# A helical minibinder against an archaeal 16S rRNA aminocarboxypropyltransferase

The binder covers a patch of helices and loops on the surface of an archaeal 16S rRNA aminocarboxypropyltransferase. Leucines, prolines and aromatic rings make much of this patch nonpolar, while glutamates and exposed backbone groups offer polar partners. The binder has 67 residues and meets the target mainly through its second helix.

Target sequence: MVAATAPLDLPVRLYVYMLGQDDPSKCTAGKLCRFRLASRVLRARRLPKKVLLLNPRAEAVLAGVDRVYAERWGLAAVDCSWERIGEVAWSRIPGLHRRLPLLLAANPVSYGRLARLSSLEALAAALYILGFKAQAEKLLHLYKWGGSFLTLNREPLEAYSKAETPSEILRAEREFFPVSCFPPKV

Starting binder sequence: MSDEETREKLRELLREAREILEKGGKGSRRFARIKQNYLFIKFQYNNPETRELIEELERVLKEVERR

Co-folded model of the target and the binder:
């Protein structure tokens, strides 16, 4: 599918900030770059200053109001294993930092796990929520398990994609993932 | 979630799913929520204390989908 790698089908510029060596056989970010669906970035200063940056530690949640920034400045993910996520110097990475609302992972390493998304899944989810569903599907089609991501998350992704404000995103999140209803007491 | 809290949530979902089975609403946001809550609980809180209710909810959801 040569046309799937053409820039004209990519309304949002995608970046993957690669922090270090990862297992190439498990690296969804590497495949995105090889198929020209995302640009590899080795230094944080090379990211656009206003890029939407997917950061699982961000206080602000991604919402439809962010669409204009994605269109203008692009969308970025950090290529880092979940084991090393605490080593990331998030405060030194430019951009508008956003976390994704809760979703279930479909990648084989974390299948069914809450929030344990691969970088490919994270970028596809963000695109879907912001209304760039065709582009999200192009990313997911790189892997056989990509369709499972939409199957596991169809209802919350549709609800999130219709939400314009952070409050609306958070309401949908609580509706579909009622983790906040469970107190942490002993 | 504790096992008892999970069972209470499952009973609530089961009651709601049975209402949809009786009255319709397969395409509703309510049914969508029930399905996703089921998947979330199935993946996160499935154990011997919750399994029976999860399986019963699954059976009811499949019956709703069949109609």
């Amino acid at each position: 599918m040569v046309a799937a790698t053409a820039p004209l089908d990519l309304p949002v510029r995608l970046y993957v900030y690669m922090l270090g060596q990862d297992d190439p056989s498990k690296c969804t970010a590497g495949k995105l770059c090889r198929f020209r669906l995302a640009s590899r970035v080795l230094r944080a200063r090379r990211l656009p200053k206003k890029v939407l940056l997917l950061n699982p530690r961000a206080e602000a949640v991604l919402a439809g109001v962010d669409r204009v920034y994605a269109e203008r400045w692009g969308l970025a993910a950090v290529d880092c294993s979940w084991e090393r996520i605490g080593e990331v110097a998030w405060s030194r990475i430019p951009g508008l930092h956003r976390r994704l609302p809760l979703l279930l992972a479909a990648n084989p390493v974390s299948y069914g796990r809450l929030a344990r998304l691969s970088s490919l899944e994270a970028l596809a989810a963000a695109l879907y929520i912001l209304g760039f569903k065709a582009q999200a599907e192009k990313l997911l089609h790189l892997y056989k398990w990509g369709g499972s991501f939409l199957t596991l998350n169809r209802e919350p992704l549709e609800a999130y994609s219709k939400a314009e404000t952070p409050s609306e995103i958070l309401r949908a999140e609580r509706e579909f993932f009622p983790v906040s209803c469970f107190p942490p007491k002993v | 979630m504790s096992d008892e809290e999970t069972r209470e949530k499952l009973r609530e979902l089961l009651r709601e799913a049975r209402e949809i089975l009786e009255k319709g609403g397969k395409g509703s946001r309510r049914f969508a929520r029930i399905k996703q809550n089921y998947l979330f609980i199935k993946f996160q809180y499935n154990n011997p204390e919750t399994r029976e209710l999860i399986e019963e909810l699954e059976r009811v959801l499949k019956e709703v989908e069949r109609r």

Every structure and binding outcome here comes from computation, and none from measurement. Each step makes one mutation in the binder and compares it with the parent sequence, the best design up to that point.

## Polar contacts along the second helix

The first step, R33L, replaces a binder arginine that lies against the target's E175. The mutation is predicted to weaken binding, and R33 stays. The variant cannot be placed reliably on the target, but a long, positively charged side chain plausibly suits this acidic neighbor better than leucine does.

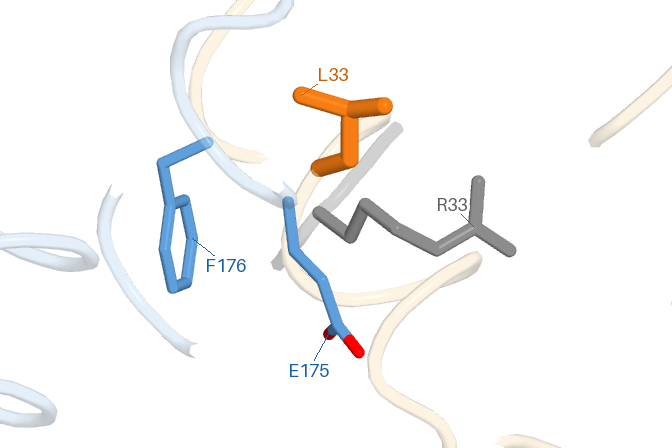
R33L beside target E175 and F176, with the old side chain in gray, the new one in orange and target residues in blue. In every panel, a dashed line is a polar contact in that particular model; the text counts only contacts that most of the models share.

Farther along the helix, Q44 forms a hydrogen bond to the backbone of target G112. Q44L leaves predicted binding about the same and is not adopted. Leucine gives up the hydrogen bond and rests against target L114, so a nonpolar contact may compensate for the polar one.

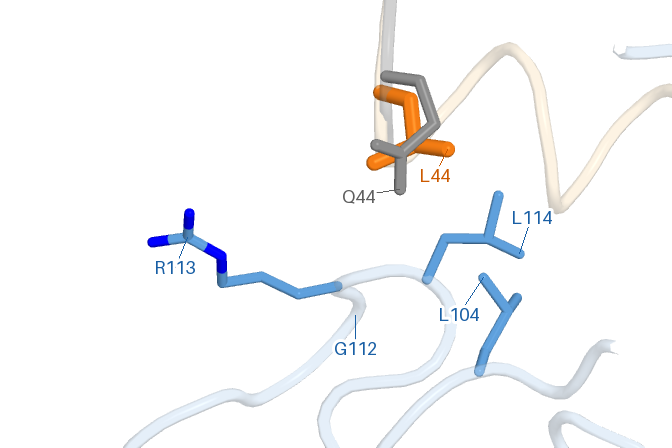
Q44L with target L104, G112, R113 and L114.

N37H changes an asparagine that hydrogen-bonds to the backbone of target E175 and F176 and touches P178. This step is predicted to strengthen binding, and H37 enters the parent sequence. Histidine keeps the bond to E175 and lies against both F176 and P178. Its ring probably helps by combining a hydrogen-bonding group with a flat surface for packing.

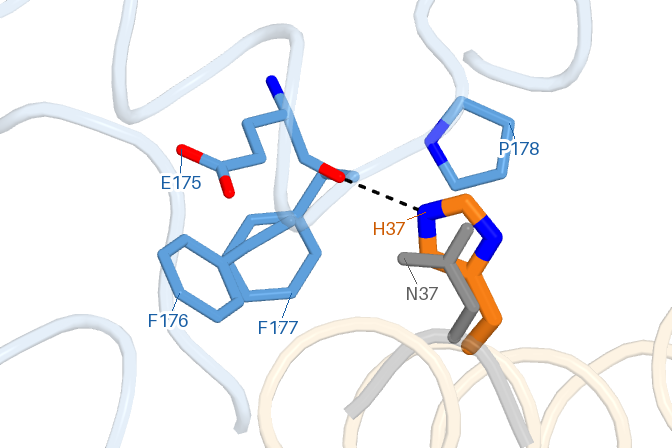
N37H next to target E175, F176, F177 and P178.

## The nonpolar center and its borders

The binder's F43 sits against target Y111, G112 and L152, and F43D exchanges its ring for a short acidic group. Binding is predicted to weaken greatly, so F43 is retained. No dependable bound arrangement emerges for the variant. Aspartate would probably lose the nonpolar contacts while placing a charge where water has poor access.

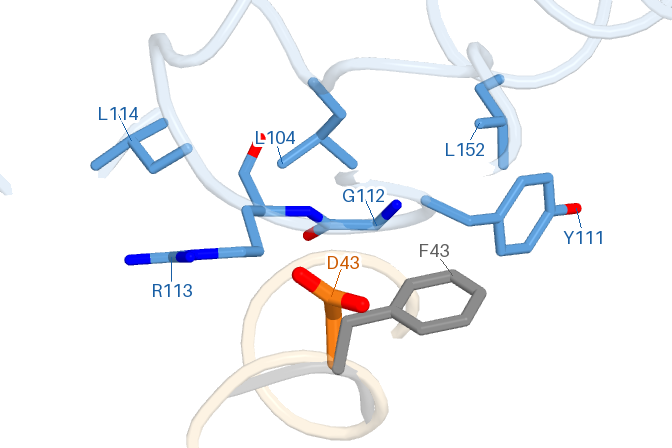
F43D laid onto the parent's pose, among target L104, Y111, G112, R113, L114 and L152.

I41Y alters an isoleucine that has no consistent contact with the target. The mutation is predicted to strengthen binding greatly and is carried forward with H37. Tyrosine reaches target P178, and the favorable packing of aromatic rings against proline may explain the gain. Nearby contacts also shift: binder H37 now touches target F177, while binder Q36 loses that contact and binder F40 leaves target L114.

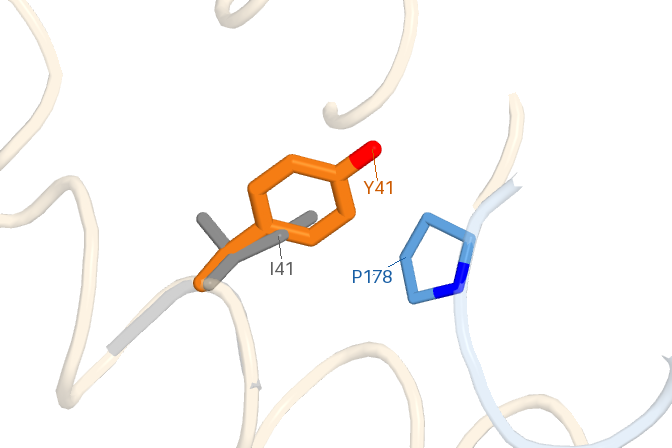
I41Y beside target P178.

H37N restores the starting residue at a position where histidine now bonds to the backbone of target E175 and touches F176, F177 and P178. A large weakening of binding is predicted, and the parent sequence keeps H37. Asparagine holds only the P178 contact, which suggests that histidine's hydrogen bond and broader packing still matter with Y41 present.

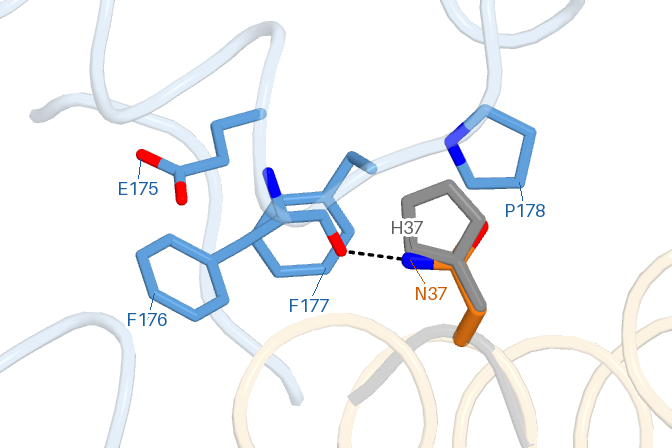
H37N with the target stretch from E175 to P178.

The neighboring Q36 hydrogen-bonds to the backbone of target L152 and lies against P156 and F176. Q36W is predicted to weaken binding sharply and is discarded. Where the variant would sit is uncertain. Tryptophan may be too bulky for this space, and it is unlikely to reproduce the geometry of glutamine's hydrogen bond.

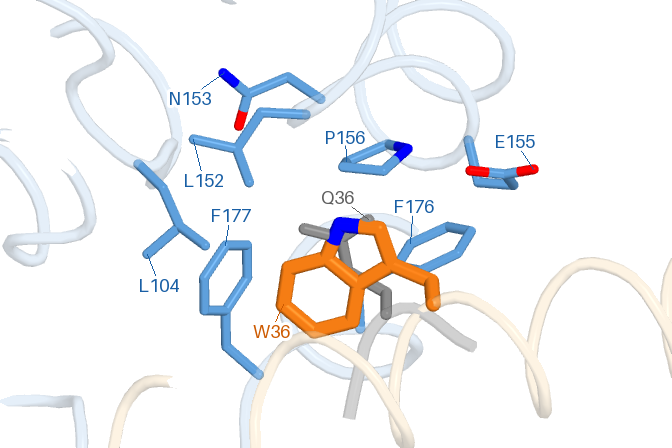
Q36W among target residues including L152, E155, P156, F176 and F177.

## The G112 loop and the binder's periphery

Q44N shortens the side chain that bonds to the backbone of target G112. Predicted binding hardly changes, so Q44 remains. Asparagine makes the same backbone contact, suggesting that an amide of either length can reach the loop.

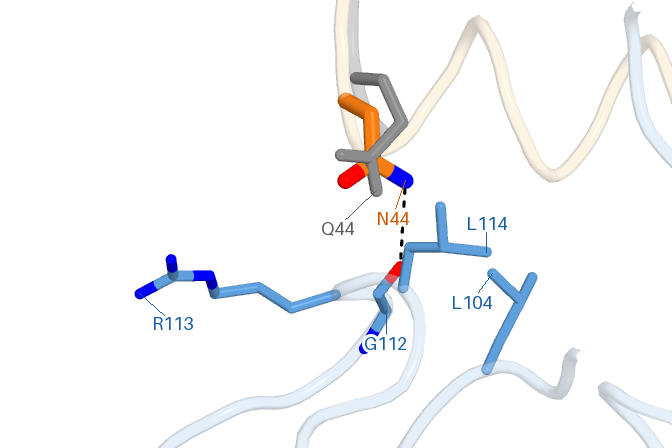
Q44N near target L104, G112, R113 and L114.

In the binder's first helix, K23H replaces a lysine that makes no regular contact with the target. The step is predicted to have little effect on binding and is not kept. Histidine does not engage the target either, the likely reason that the exchange matters so little.

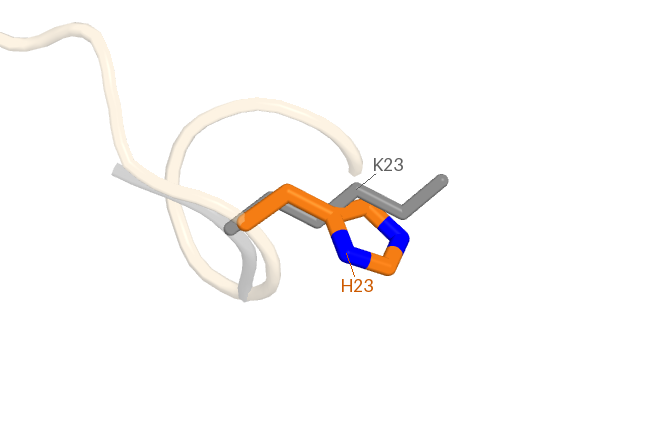
K23H, with no target residue near enough to be drawn.

F43L puts a smaller hydrophobic side chain in place of the ring that meets target Y111, G112 and L152. Binding is predicted to stay about level, and the parent sequence retains F43. Leucine only grazes those residues and target L104, and binder H37 loses its contact with target F177. Taken with F43D, this suggests that nonpolar character matters more here than the ring itself.

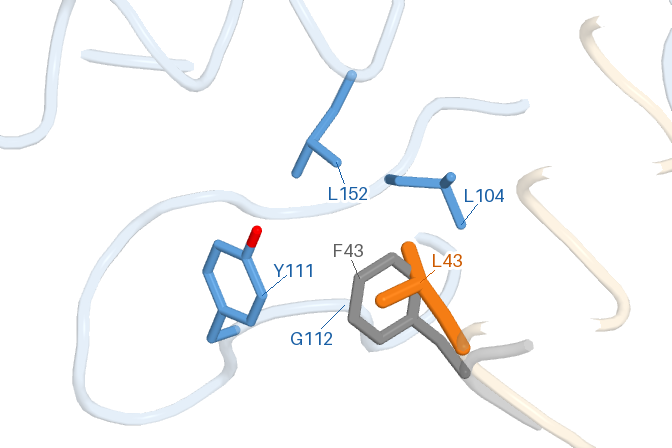
F43L with target L104, Y111, G112 and L152.

## Between the P178 and G112 loops

In the current parent sequence, F40 rests on target P178 and C181. The mutation F40S is predicted to weaken binding and is set aside. Serine touches the same residues, but binder L39 loses target L152 and binder Q44 loses its bond to target G112. Binder M1, Q36 and Q44 gain contacts with target S180, F177 and C181, respectively. These apparently do not compensate for a small polar group in a largely nonpolar setting.

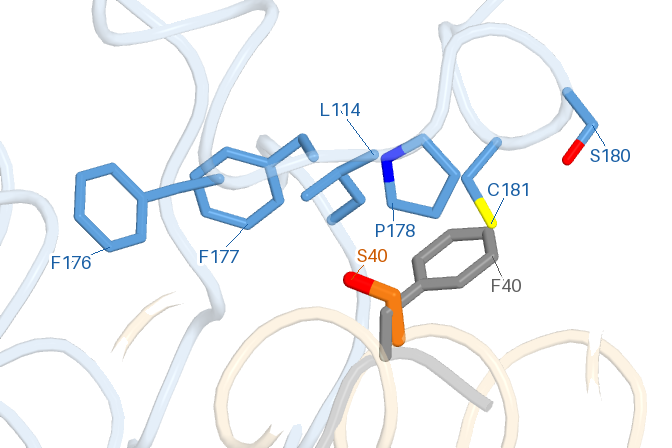
F40S among target L114, F176, F177, P178, S180 and C181.

Q44I substitutes isoleucine for the glutamine bonded to the backbone of target G112. The prediction is weaker binding, and Q44 stays. Isoleucine makes no such bond and only brushes target G112 and L114. Because leucine was tolerated in an earlier parent sequence, the missing bond is unlikely to be the whole explanation. Branching close to the backbone may keep isoleucine from packing well enough to replace it.

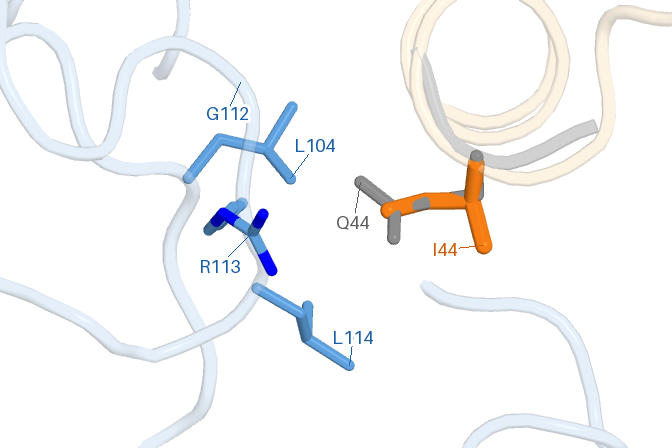
Q44I beside target L104, G112, R113 and L114.

H37R places a long, charged side chain where histidine bonds to the backbone of target E175 and contacts F176, F177 and P178. This mutation is predicted to weaken binding and is not carried forward. Arginine preserves all of those contacts and adds a bond to the backbone of target R174, so the contacts do not explain the result. One possibility is that a compact ring is easier to hold in place than a flexible chain.

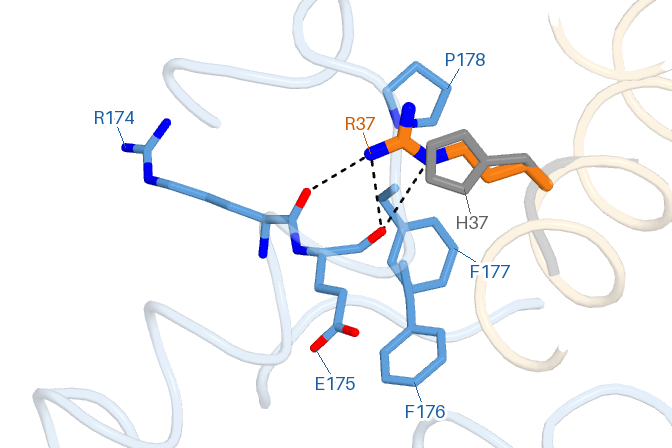
H37R with the target stretch from R174 to P178.

With F40V, a small hydrophobic residue replaces the ring lying against target P178 and C181. Binding is predicted to strengthen, and V40 joins H37 and Y41 in the parent sequence. Valine settles against target F177 and P178. In addition, binder Y45 forms hydrogen bonds to the backbone and side chain of target S180, which binder M1 also touches. Valine may let the surfaces fit more closely than phenylalanine does while supplying the nonpolar surface that serine lacks.

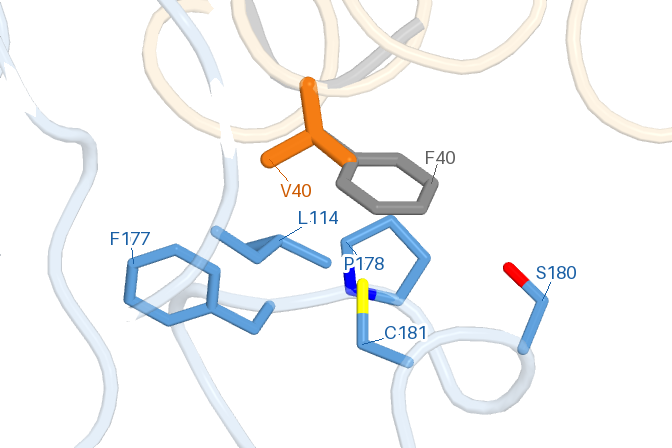
F40V among target L114, F177, P178, S180 and C181.

Q44N is tried again in this new parent sequence, where glutamine both bonds to the backbone of target G112 and touches L114. No appreciable change in binding is predicted, and Q44 is kept. Asparagine retains these contacts and adds a bond to the L114 backbone, while binder V40 gains target L104. The gains may be offset elsewhere: binder A32 and F43 lose target F176 and L152, respectively, and binder K35 loses its salt bridge with target E155.

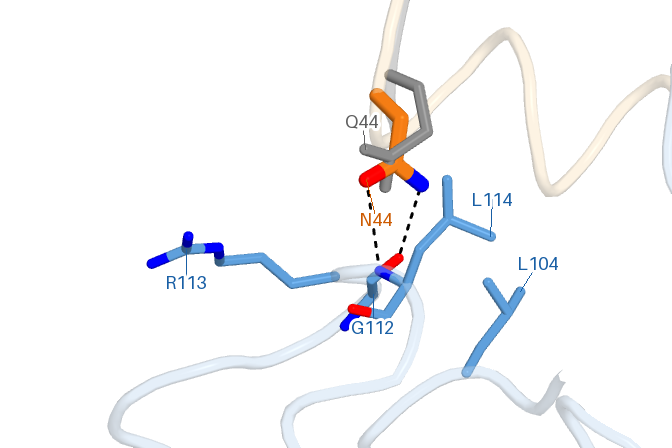
Q44N alongside target L104, G112, R113 and L114.

## The acidic edge and the binder's tail

A32H enlarges a binder alanine that lies against target E155 and F176. The step is predicted to weaken binding, so A32 remains. Histidine touches and hydrogen-bonds to E155, but neither it nor binder R29 now contacts F176. The added bulk probably disturbs the close fit around that aromatic ring.

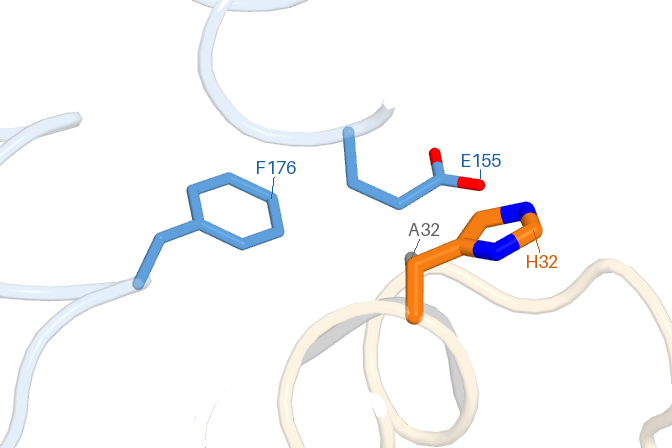
A32H next to target E155 and F176.

At the binder's C terminus, R67Q changes a residue with no persistent target contact. Predicted binding is essentially unchanged, and the parent sequence stands. Glutamine also stays clear of the target, so the charge at this position appears to contribute little.

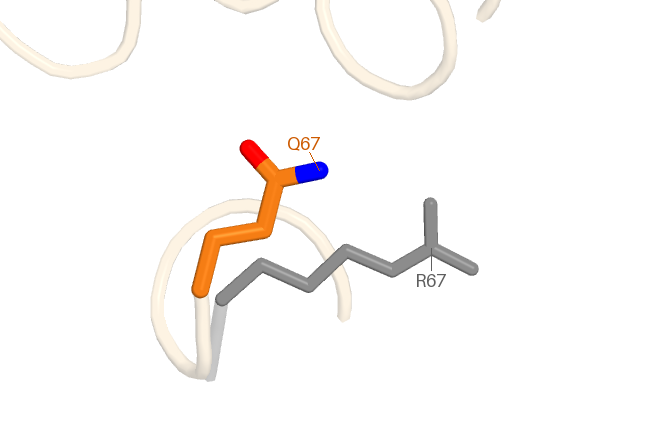
R67Q, with no target residue close enough to appear.

The binder's R29 lies along target E175 and F176 and forms a salt bridge with E175. R29Y is predicted to weaken binding greatly and is rejected. Tyrosine touches both residues but cannot pair with the glutamate's charge, which points to the lost salt bridge as the likely cause.

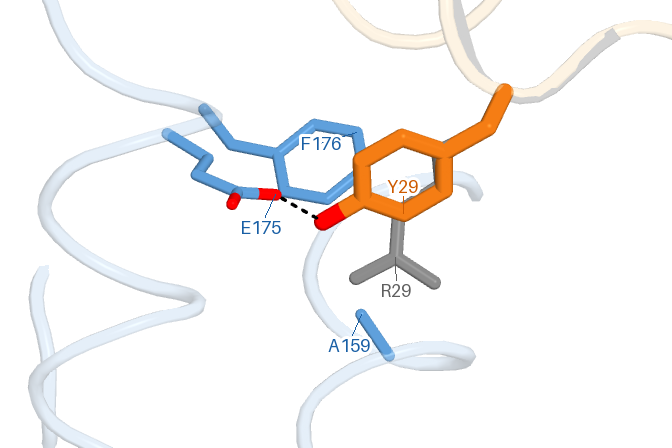
R29Y with target A159, E175 and F176.

## The whole interface

The best design carries N37H, F40V and I41Y, and it is predicted to bind far more strongly than the starting design, with a confidently modelled interface.

Final binder sequence: MSDEETREKLRELLREAREILEKGGKGSRRFARIKQHYLVYKFQYNNPETRELIEELERVLKEVERR

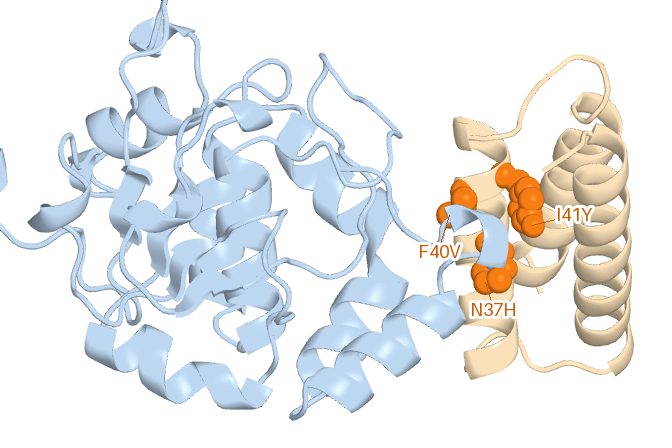
The final complex, with the target in pale blue, the binder in pale orange and the side chains changed by N37H, F40V and I41Y as orange spheres.

The predictions favor a helix that fits closely against the target segment from E175 to S180. On the binder, this means histidine at position 37 to combine a backbone hydrogen bond with ring packing, a small hydrophobic residue such as valine at 40, and tyrosine at 41 to reach target P178. Toward the target's glutamates, they favor arginines at binder positions 29 and 33, a small residue at 32, and glutamine at 36 to bond with the backbone of target L152. Binder position 43 accepts either phenylalanine or leucine, and position 44 accepts glutamine or asparagine, as well as leucine in the starting design. The mutations tried at 23 and 67, away from the interface, make little difference.

The predictions disfavor replacing the binder's arginines at 29 and 33 with the uncharged residues tried, adding bulky rings at 32 or 36, and placing serine at 40, aspartate at 43 or isoleucine at 44. They also favor fit over extra hydrogen bonds: arginine at 37 and histidine at 32 each add such a bond, yet both are predicted to weaken binding.